# Nanobody variants against an Eclunavirus tape measure chaperone

The target was the tape measure chaperone from Eclunavirus.

Target sequence: MAKMKLTIKKRPNFNLKLELQMPDTDDLAVVNLTVEHRKAKELGALFNAPPEERLDDVTFFKEFVKGWDLEEEFNDENIREVIEWFPNIMVTFTYEYMKALTGQRVKN

Starting nanobody, numbered sequentially along the chain: DVQLQESGGGLVQAGGSLRLSCAASGSFLDFWFVGWWRQAPGKEREFVARILIGRYIDLADSVKGRFTISIDSAENTLALQMNRLKPEDTAVYYCFAEGLDEYWGQGTQVTVSS

Backbone model:
């Protein structure tokens, strides 16, 4: 990996590739998300919230994800459709995002 | 330093059930991922179940429909309910918690006789 000087300035959004298992094929479904680089304190406020304080899935997804490479427009309606059609996306996203932020993009 | 301690392992006949528990010296809700892995003799440690950010549950395909994972925040324990056990489920089961660091329990033996 190339090296860069550490800075406390806001980091740019980055690409997060998700590969989702499909029930009817051995092929993986691929989506590339544009995600925001969040600070640990911001994550702590959103993660492990008590049930009465939890954001719904669409709102929670949008806290981190700012775009995607799907043909459909990135909006609440389409995000809801994606989550309902592919419920494993939230598990996959959460796992890969946290691994990316910690420099550990290796599946457990 | 977080210490994890499993309990509830033992011998059970195929088709039976066991409930594993894991106690932690810190709150499970402070971790990003908490869960269970297992290792059979001569095999690599393999993923069983986890809870991500106290919210999303991820289960290995081999245990879907048979195992349930939960956190009891009042007792601060992580549980794995294992139903319809098969001989292939025989392994040492490890409690796991991950935040900035990874923590593992010592393991508890589960043996499923045919």
């Amino acid at each position: 990996m190339a090296k860069m000087k550490l800075t406390i300035k806001k980091r740019p959004n980055f690409n997060l590739k998700l590969e989702l298992q499909m029930p009817d094929t051995d092929d993986l479904a691929v989506v590339n998300l544009t995600v925001e680089h969040r600070k640990a304190k911001e994550l702590g406020a959103l993660f492990n919230a008590p049930p009465e304080e939890r954001l719904d899935d669409v709102t929670f997804f949008k806290e981190f994800v700012k775009g995607w490479d799907l043909e459909e427009e990135f909006n609440d309606e389409n995000i809801r459709e994606v989550i309902e059609w592919f419920p494993n996306i939230m598990v996959t996203f959460t796992y890969e995002y946290m691994k990316a932020l910690t420099g550990q993009r290796v599946k457990n | 330093d977080v210490q994890l301690q499993e309990s509830g392992g033992g011998l059970v006949q195929a088709g039976g059930s066991l409930r594993l528990s894991c106690a932690a010296s810190g709150s499970f809700l402070d971790f990003w991922f908490v869960g269970w892995w297992r290792q059979a003799p001569g095999k690599e440690r393999e993923f069983v179940a986890r809870i991500l950010i106290g919210r999303y549950i991820d289960l290995a395909d081999s245990v879907k429909g048979r195992f349930t994972i939960s956190i009891d925040s009042a007792e601060n324990t992580l549980a794995l309910q294992m139903n319809r056990l098969k001989p292939e489920d025989t392994a040492v089961y490890y409690c796991f918690a991950e935040g900035l660091d990874e923590y593992w329990g010592q393991g508890t033996q589960v043996t499923v006789s045919s």

All structures and binding outcomes here are computed predictions, and none was measured in an experiment.

## Variant 1

The first changes to the binder were Arg50 to Pro and Tyr56 to Arg in CDR2, and Glu102 to Gln in CDR3. Arg50 had rested against target Tyr95, and Glu102 had grazed target Asn108. Tyr56 had hydrogen-bonded to target Asp57 while lying against Phe60 and Met90.

The variant was predicted to weaken binding greatly, so the starting design remained the running best. It could not be placed reliably on the target. Proline may have distorted the strand, and arginine probably replaced the tyrosine's flat ring poorly.

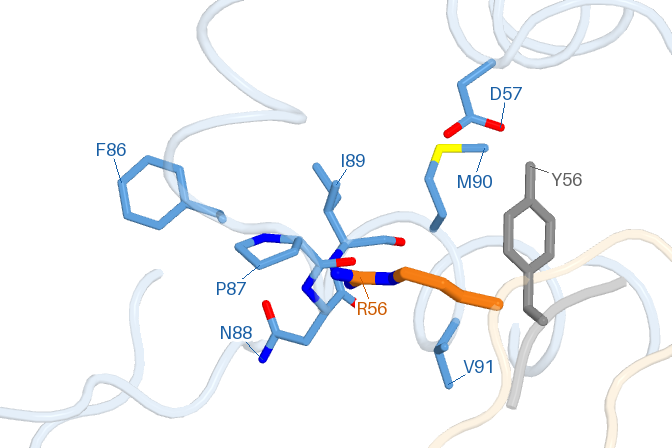
Tyr56 to Arg, laid onto the earlier design's pose near target Asp57, Met90 and Val91, with the old side chain gray, the new one orange and target residues blue. The close-ups each come from a single predicted structure, whose polar contacts are dashed; the description keeps to bonds found in a majority of the models.

## Variant 2

Next came Trp32 to Phe in CDR1 and Ile53 to Phe in CDR2. The tryptophan had covered target Met98 and Thr102, and the isoleucine had sat among target Phe47, Phe60 and Thr94.

Together they were predicted to weaken binding and were dropped. The pose was uncertain, but a smaller ring at 32 might have covered less surface, and a rigid ring at 53 might have crowded its site.

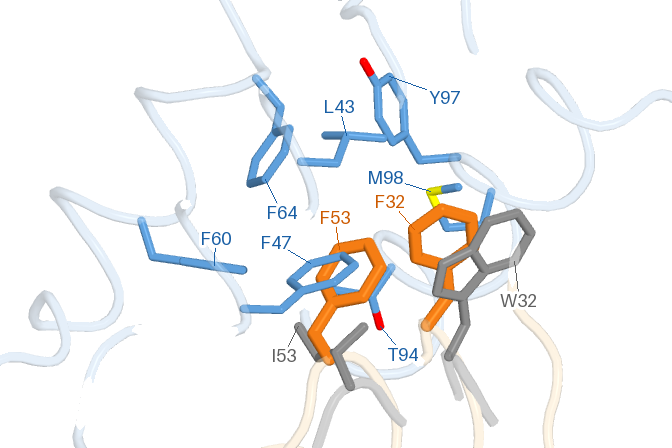
Ile53 to Phe and Trp32 to Phe, with target Phe47, Phe60, Thr94 and Met98.

## Variant 3

This variant combined Leu29 to Ser in CDR1 with Gly54 to Arg in CDR2. Both old residues had hydrogen-bonded through their backbones to target Asn48, and the glycine also to the target's own Arg54.

The pair was predicted to strengthen binding and became the running best. Ser29 only brushed target Asn48, while the new arginine hydrogen-bonded to it, despite lying near the like charge of target Arg54. That bond may have helped, as may shedding a hydrophobic side chain at 29.

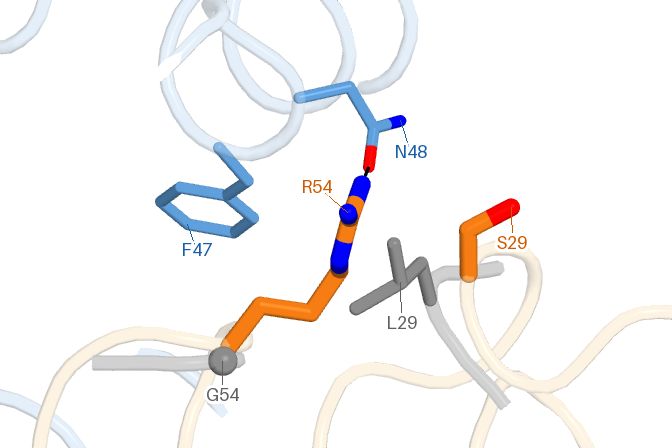
Gly54 to Arg and Leu29 to Ser, beside target Phe47 and Asn48.

## Variant 4

The changes were Phe33 to Leu in CDR1 and Leu100 to Thr in CDR3. Phe33 had lain across target Tyr95, Met98 and Lys99, whereas Leu100 had made no lasting contact.

Both were carried forward, since the variant was predicted to strengthen binding. Leu33 touched only target Tyr95, and Thr100 stayed clear. Binder Trp32, however, left target Thr102 and gained Tyr95 and Lys99, which suggested that the smaller neighbour had let its ring settle against the helix.

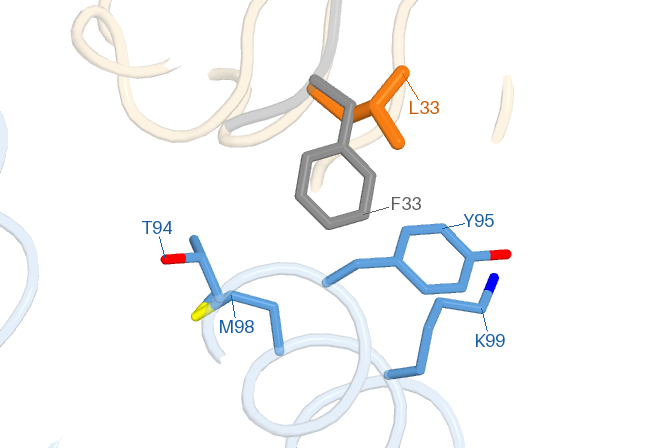
Phe33 to Leu, facing target Tyr95, Met98 and Lys99.

## Variant 5

Trp32 to Tyr was paired with Glu102 to Trp. In the running best, Trp32 spanned target Tyr95, Met98 and Lys99, and Glu102 by now formed a salt bridge with that lysine.

This was predicted to weaken binding sharply and was set aside. Tyr32 reached only target Met98, Trp102 lay against target Gln104, and binder Arg50 lost target Tyr95. Reduced coverage of the helix and the missing charge pair were both plausible causes.

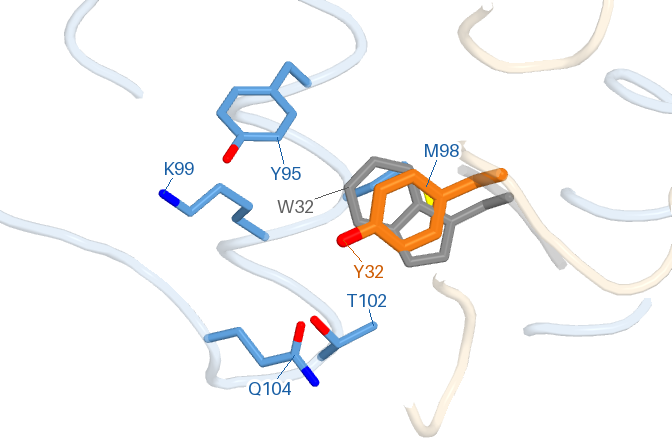
Trp32 to Tyr, with target Tyr95, Met98, Lys99 and Thr102.

## Variant 6

Here the changes were Arg55 to Met and Tyr56 to Phe, both in CDR2. Arg55 had formed a salt bridge with target Asp57, hydrogen-bonded to the Leu55 backbone and leaned on Phe60. Tyr56 had also bonded to target Asp57, while touching Met90 and Val91.

The combination was predicted to weaken binding severely and was discarded. No dependable pose emerged. The changes roughly preserved size but removed the polar groups, which probably left target Asp57 without partners.

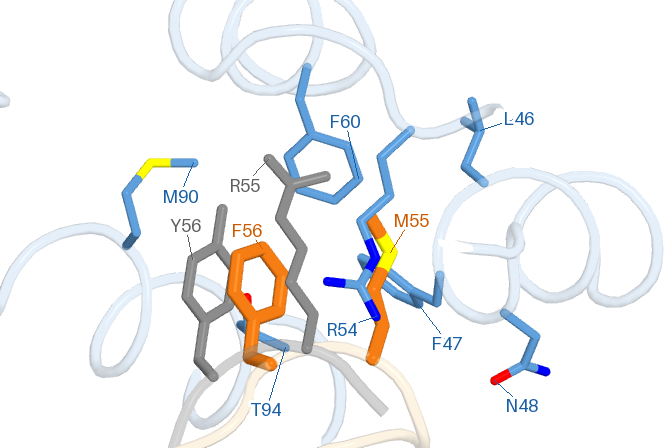
Tyr56 to Phe and Arg55 to Met, with target Phe47, Arg54, Phe60 and Met90.

## Variant 7

Ile53 to Val came with Asp101 to Gly in CDR3. The isoleucine had nestled against target Phe47, Phe60 and Thr94, and the aspartate had no consistent partner.

The result, predicted to strengthen binding, became the running best. Val53 kept the same neighbours, and Gly101 remained out of contact. Binder Tyr56 gained target Thr94 and binder Arg55 bonded to the target Asp56 backbone, although the backbone bond between binder Arg54 and target Arg54 disappeared. The shorter side chain may have let CDR2 seat more closely, but the glycine could also have contributed.

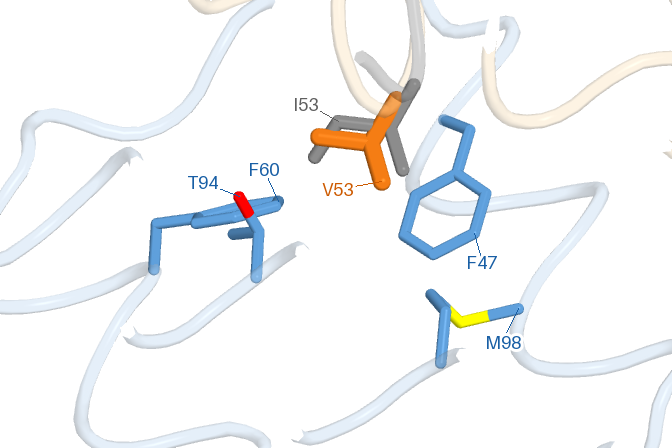
Ile53 to Val, among target Phe47, Phe60, Thr94 and Met98.

## Variant 8

This variant carried Leu33 to Val and, in CDR2, Asp58 to Glu. The old residues had touched target Tyr95 and Val91, respectively.

Although conservative, the changes were predicted to weaken binding greatly, and neither was kept. The pose was unreliable, and the modest contacts at stake did not explain so large an effect.

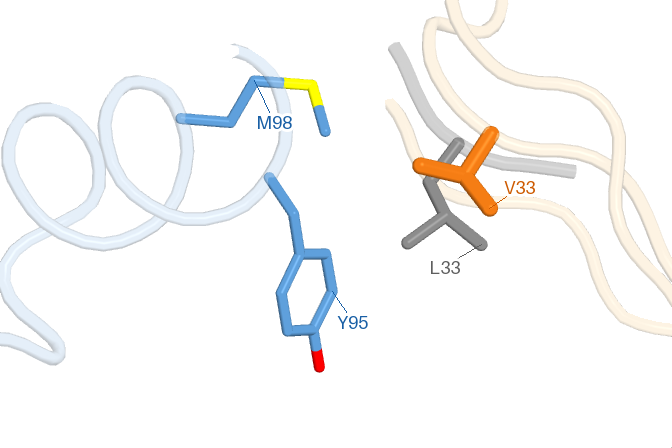
Leu33 to Val, near target Tyr95 and Met98.

## Variant 9

CDR2 received Arg50 to Trp, Leu52 to Phe and Val53 to Leu. Arg50 and Leu52 had flanked target Tyr95, and Val53 had contacted target Phe47, Phe60 and Thr94.

The set was predicted to weaken binding heavily, leaving the running best unchanged. No convincing complex was modelled. Every replacement was bulkier, so the loop may no longer have fitted against the helix.

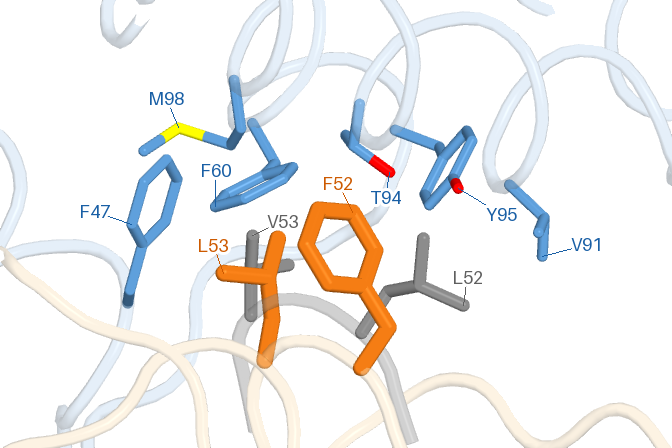
Val53 to Leu and Leu52 to Phe, with target Phe47, Phe60, Thr94 and Tyr95.

## Variant 10

Val53 to Phe was combined with Tyr56 to Val. Val53 had occupied the site formed by target Phe47, Phe60 and Thr94. Tyr56 had bonded to target Asp57 and lain against it, Phe60, Met90 and Thr94.

The variant was dropped, as it was predicted to weaken binding substantially. Phe53 additionally reached target Phe64 and Met98, and binder Trp32 gained target Phe47, but Val56 touched only target Met90 and Val91. The hydrogen bonds from binder positions 54, 55 and 56 to target Asn48, Asp56 and Asp57, respectively, were lost. Extra hydrophobic contact apparently could not make up for them.

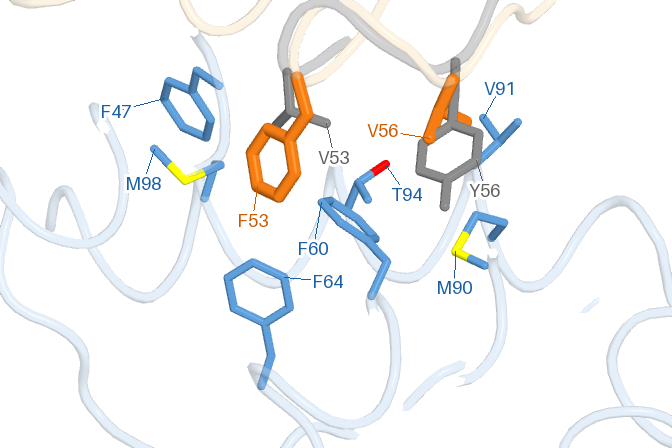
Val53 to Phe and Tyr56 to Val, with target Phe47, Phe60, Phe64, Met90 and Val91.

## Variant 11

The next pair was Arg55 to Asn and Asp58 to Ser. Arg55 had engaged target Asp57, Phe60 and the backbone of Leu55 and Asp56, while Asp58 had rested on target Val91.

These changes were predicted to weaken binding markedly and went no further. The pose was doubtful, but asparagine is short and neutral, and probably could not replace the arginine's hold on the acidic loop.

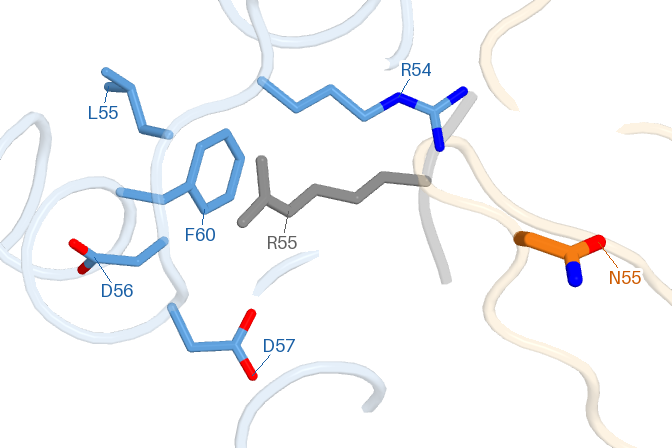
Arg55 to Asn, beside target Leu55, Asp56, Asp57 and Phe60.

## Variant 12

Tyr56 to Asn was joined by Glu98 to Phe in CDR3. The tyrosine had linked target Asp57 with the surface of Phe60, Met90 and Thr94, and the glutamate had formed a salt bridge with target Lys99.

Predicted to weaken binding by a wide margin, this variant was abandoned too. It had no trustworthy pose. Either the missing ring or the missing charge could have been responsible.

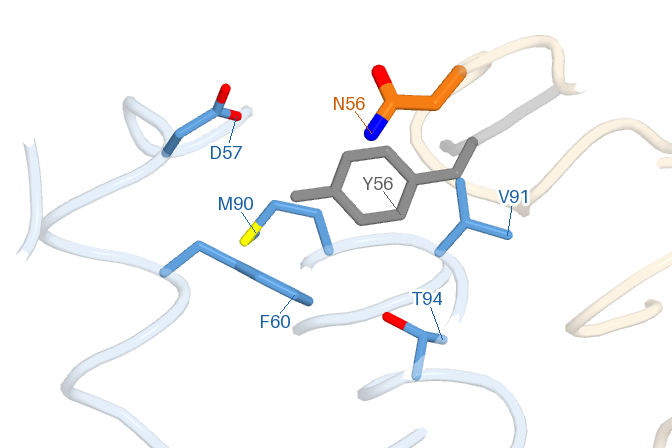
Tyr56 to Asn, with target Asp57, Phe60, Met90 and Thr94.

## Variant 13

The changes were Val53 to Trp, Tyr56 to Asn and Asp58 to Gly. Val53 and Tyr56 had shared target Phe60 and Thr94, with Tyr56 also bonding to Asp57, and Asp58 had touched target Val91.

The running best stood, because the variant was predicted to weaken binding drastically. Its placement was uncertain. Tryptophan may have overfilled the valine's site while the smaller residues left the adjacent surface uncovered.

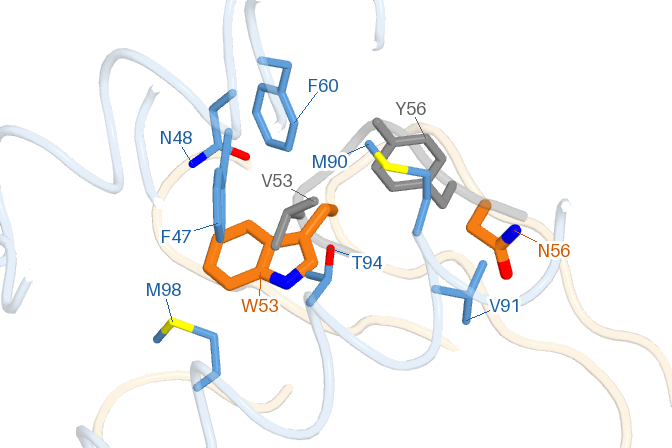
Val53 to Trp and Tyr56 to Asn, with target Phe47, Phe60, Met90 and Thr94.

## Variant 14

Tyr56 to Arg returned, this time with Glu102 to Trp. Tyr56 had contacted target Asp57, Phe60, Met90 and Thr94, and Glu102 had paired with target Lys99.

The combination was predicted to weaken binding greatly and was not retained. Again the pose was unresolved. Arginine could in principle have paired with target Asp57, but it may have suited the hydrophobic surroundings poorly, and tryptophan offered target Lys99 no countercharge.

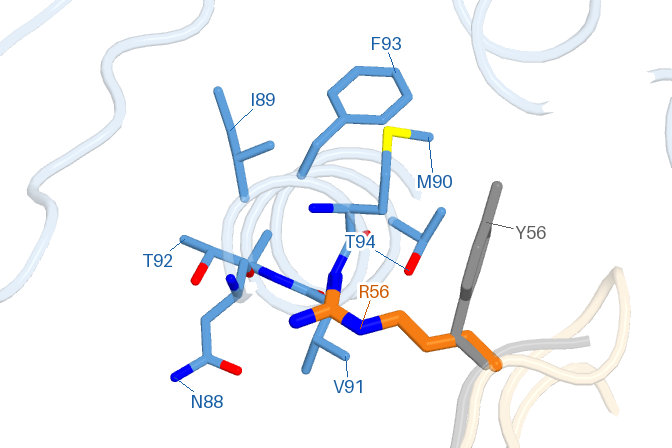
Tyr56 to Arg, laid onto the earlier design's pose near target Met90, Val91 and Thr94.

## Variant 15

Val53 to Phe was now paired with Arg55 to Trp. The valine had sat against target Phe47, Phe60 and Thr94, and the arginine had bound target Asp57 and the preceding backbone.

The variant was predicted to weaken binding severely and was passed over. With no credible pose, crowding by the rings and removal of the salt bridge were only likely explanations.

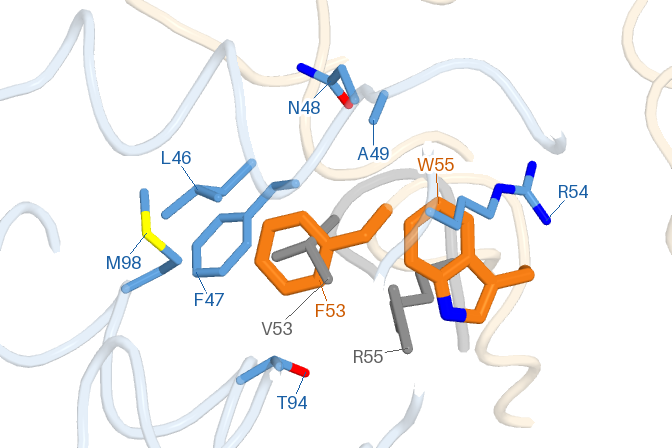
Arg55 to Trp and Val53 to Phe, with target Phe47, Asn48, Arg54 and Thr94.

## Variant 16

This variant introduced Val53 to Leu and Glu102 to Tyr. Val53 had touched target Phe47, Phe60 and Thr94, and Glu102 had formed its salt bridge with target Lys99.

Neither change was kept, since together they were predicted to weaken binding considerably. Leu53 added target Met98, but Tyr102 merely skimmed target Gln104. Binder Arg54 lost its bond to target Asn48 and lay near the like-charged target Arg54, and binder Arg55 lost the target Asp56 backbone. Leucine may have nudged CDR2 out of position, compounding the loss of the salt bridge.

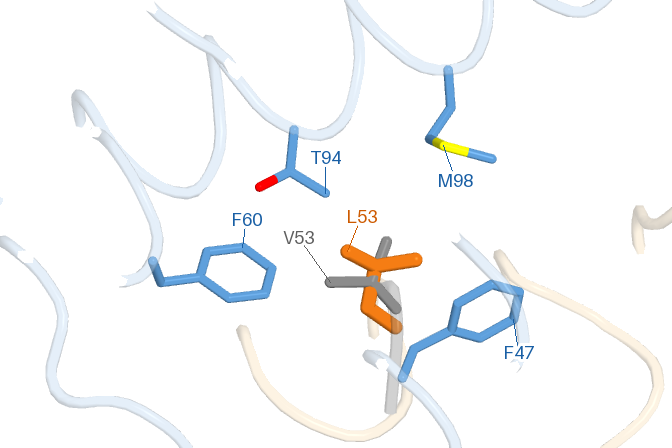
Val53 to Leu, among target Phe47, Phe60, Thr94 and Met98.

## Variant 17

Leu33 to Phe restored the starting residue, alongside Tyr56 to Ile. Leu33 had touched target Tyr95, and Tyr56 had bonded to target Asp57 while covering Phe60, Met90 and Thr94.

This pair was predicted to weaken binding sharply and was discarded. The pose could not be trusted. Since the starting design had accommodated Phe33, suspicion fell more on Ile56, which had neither ring nor hydroxyl.

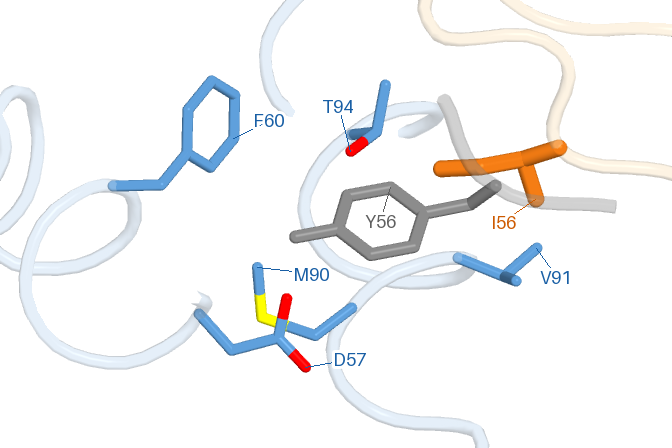
Tyr56 to Ile, with target Asp57, Phe60, Met90 and Thr94.

## Variant 18

The changes were Leu33 to Asn, Leu52 to Ile and, in CDR3, Gly99 to Gln. Both leucines had rested against target Tyr95, and the glycine had grazed target Thr102.

The variant was predicted to strengthen binding and became the running best. Asn33 and Gln99 only brushed those same partners, whereas Ile52 spread across target Val91, Thr94 and Tyr95. Binder Tyr56 gained target Val91, and binder Arg55 let go of the target Asp56 backbone. A closer fit of CDR2 along the helix was a plausible reason, though the isoleucine was never tested alone.

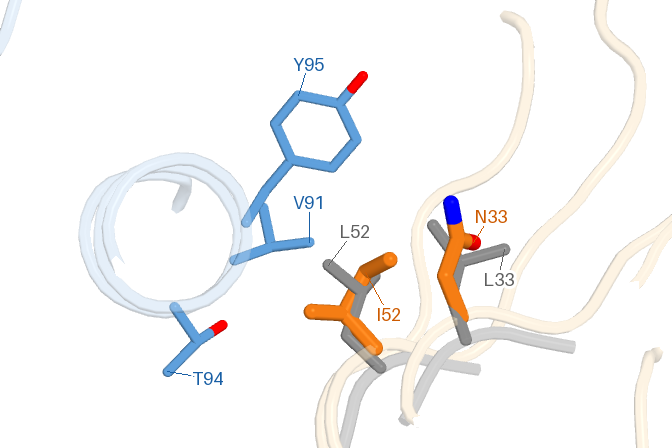
Leu52 to Ile and Leu33 to Asn, with target Val91, Thr94 and Tyr95.

## The best design

Variant 18 was the best overall, incorporating the changes from variants 3, 4 and 7. It was predicted to bind far more strongly than the starting design, with a confidently modelled interface.

Final sequence: DVQLQESGGGLVQAGGSLRLSCAASGSFSDFWNVGWWRQAPGKEREFVARIIVRRYIDLADSVKGRFTISIDSAENTLALQMNRLKPEDTAVYYCFAEQTGEYWGQGTQVTVSS

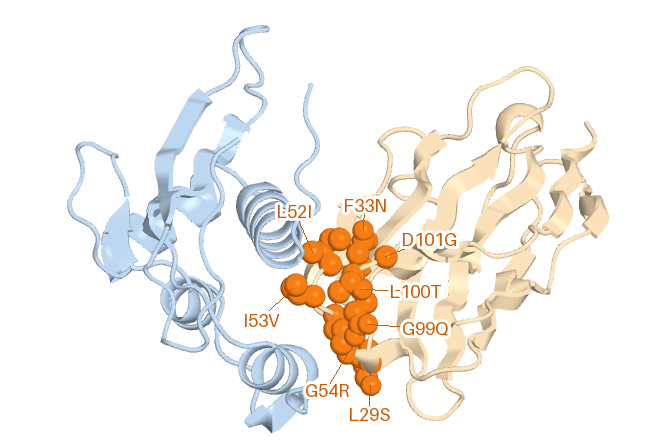
The final complex, with the target pale blue, the binder pale orange and side chains that differ from the start as orange spheres.

## What the predictions favored

Changes always came in groups, so preferences at individual positions are inferences. CDR2 carried most of the interface. The predictions favored compact, beta-branched side chains at binder positions 52 and 53: isoleucine along target Val91, Thr94 and Tyr95, and valine against target Phe47 and Thr94. Beside them they favored Arg55 and Tyr56, which combined polar bonds to target Asp57 with contact on target Phe60. Binder Arg50 and Asp58 flanked this core, against target Tyr95 and Val91.

In CDR1, the predictions favored the broad ring of Trp32 over target Tyr95, Met98 and Lys99, with no need for an aromatic residue at 33. At the edges, binder Ser29 and Arg54 hydrogen-bonded to target Asn48, the binder Thr100 backbone bonded to target Gln104, and binder Glu98 and Glu102 supplied negative charge to target Lys99.

The predictions argued against placing leucine or an aromatic residue at binder position 53, shrinking Trp32, replacing Arg55 or Tyr56, or removing the glutamates facing target Lys99. Variants that altered binder Arg50 or Asp58 also fared poorly. Above all, the predictions disfavored adding hydrophobic bulk at the expense of the surrounding hydrogen bonds and salt bridges.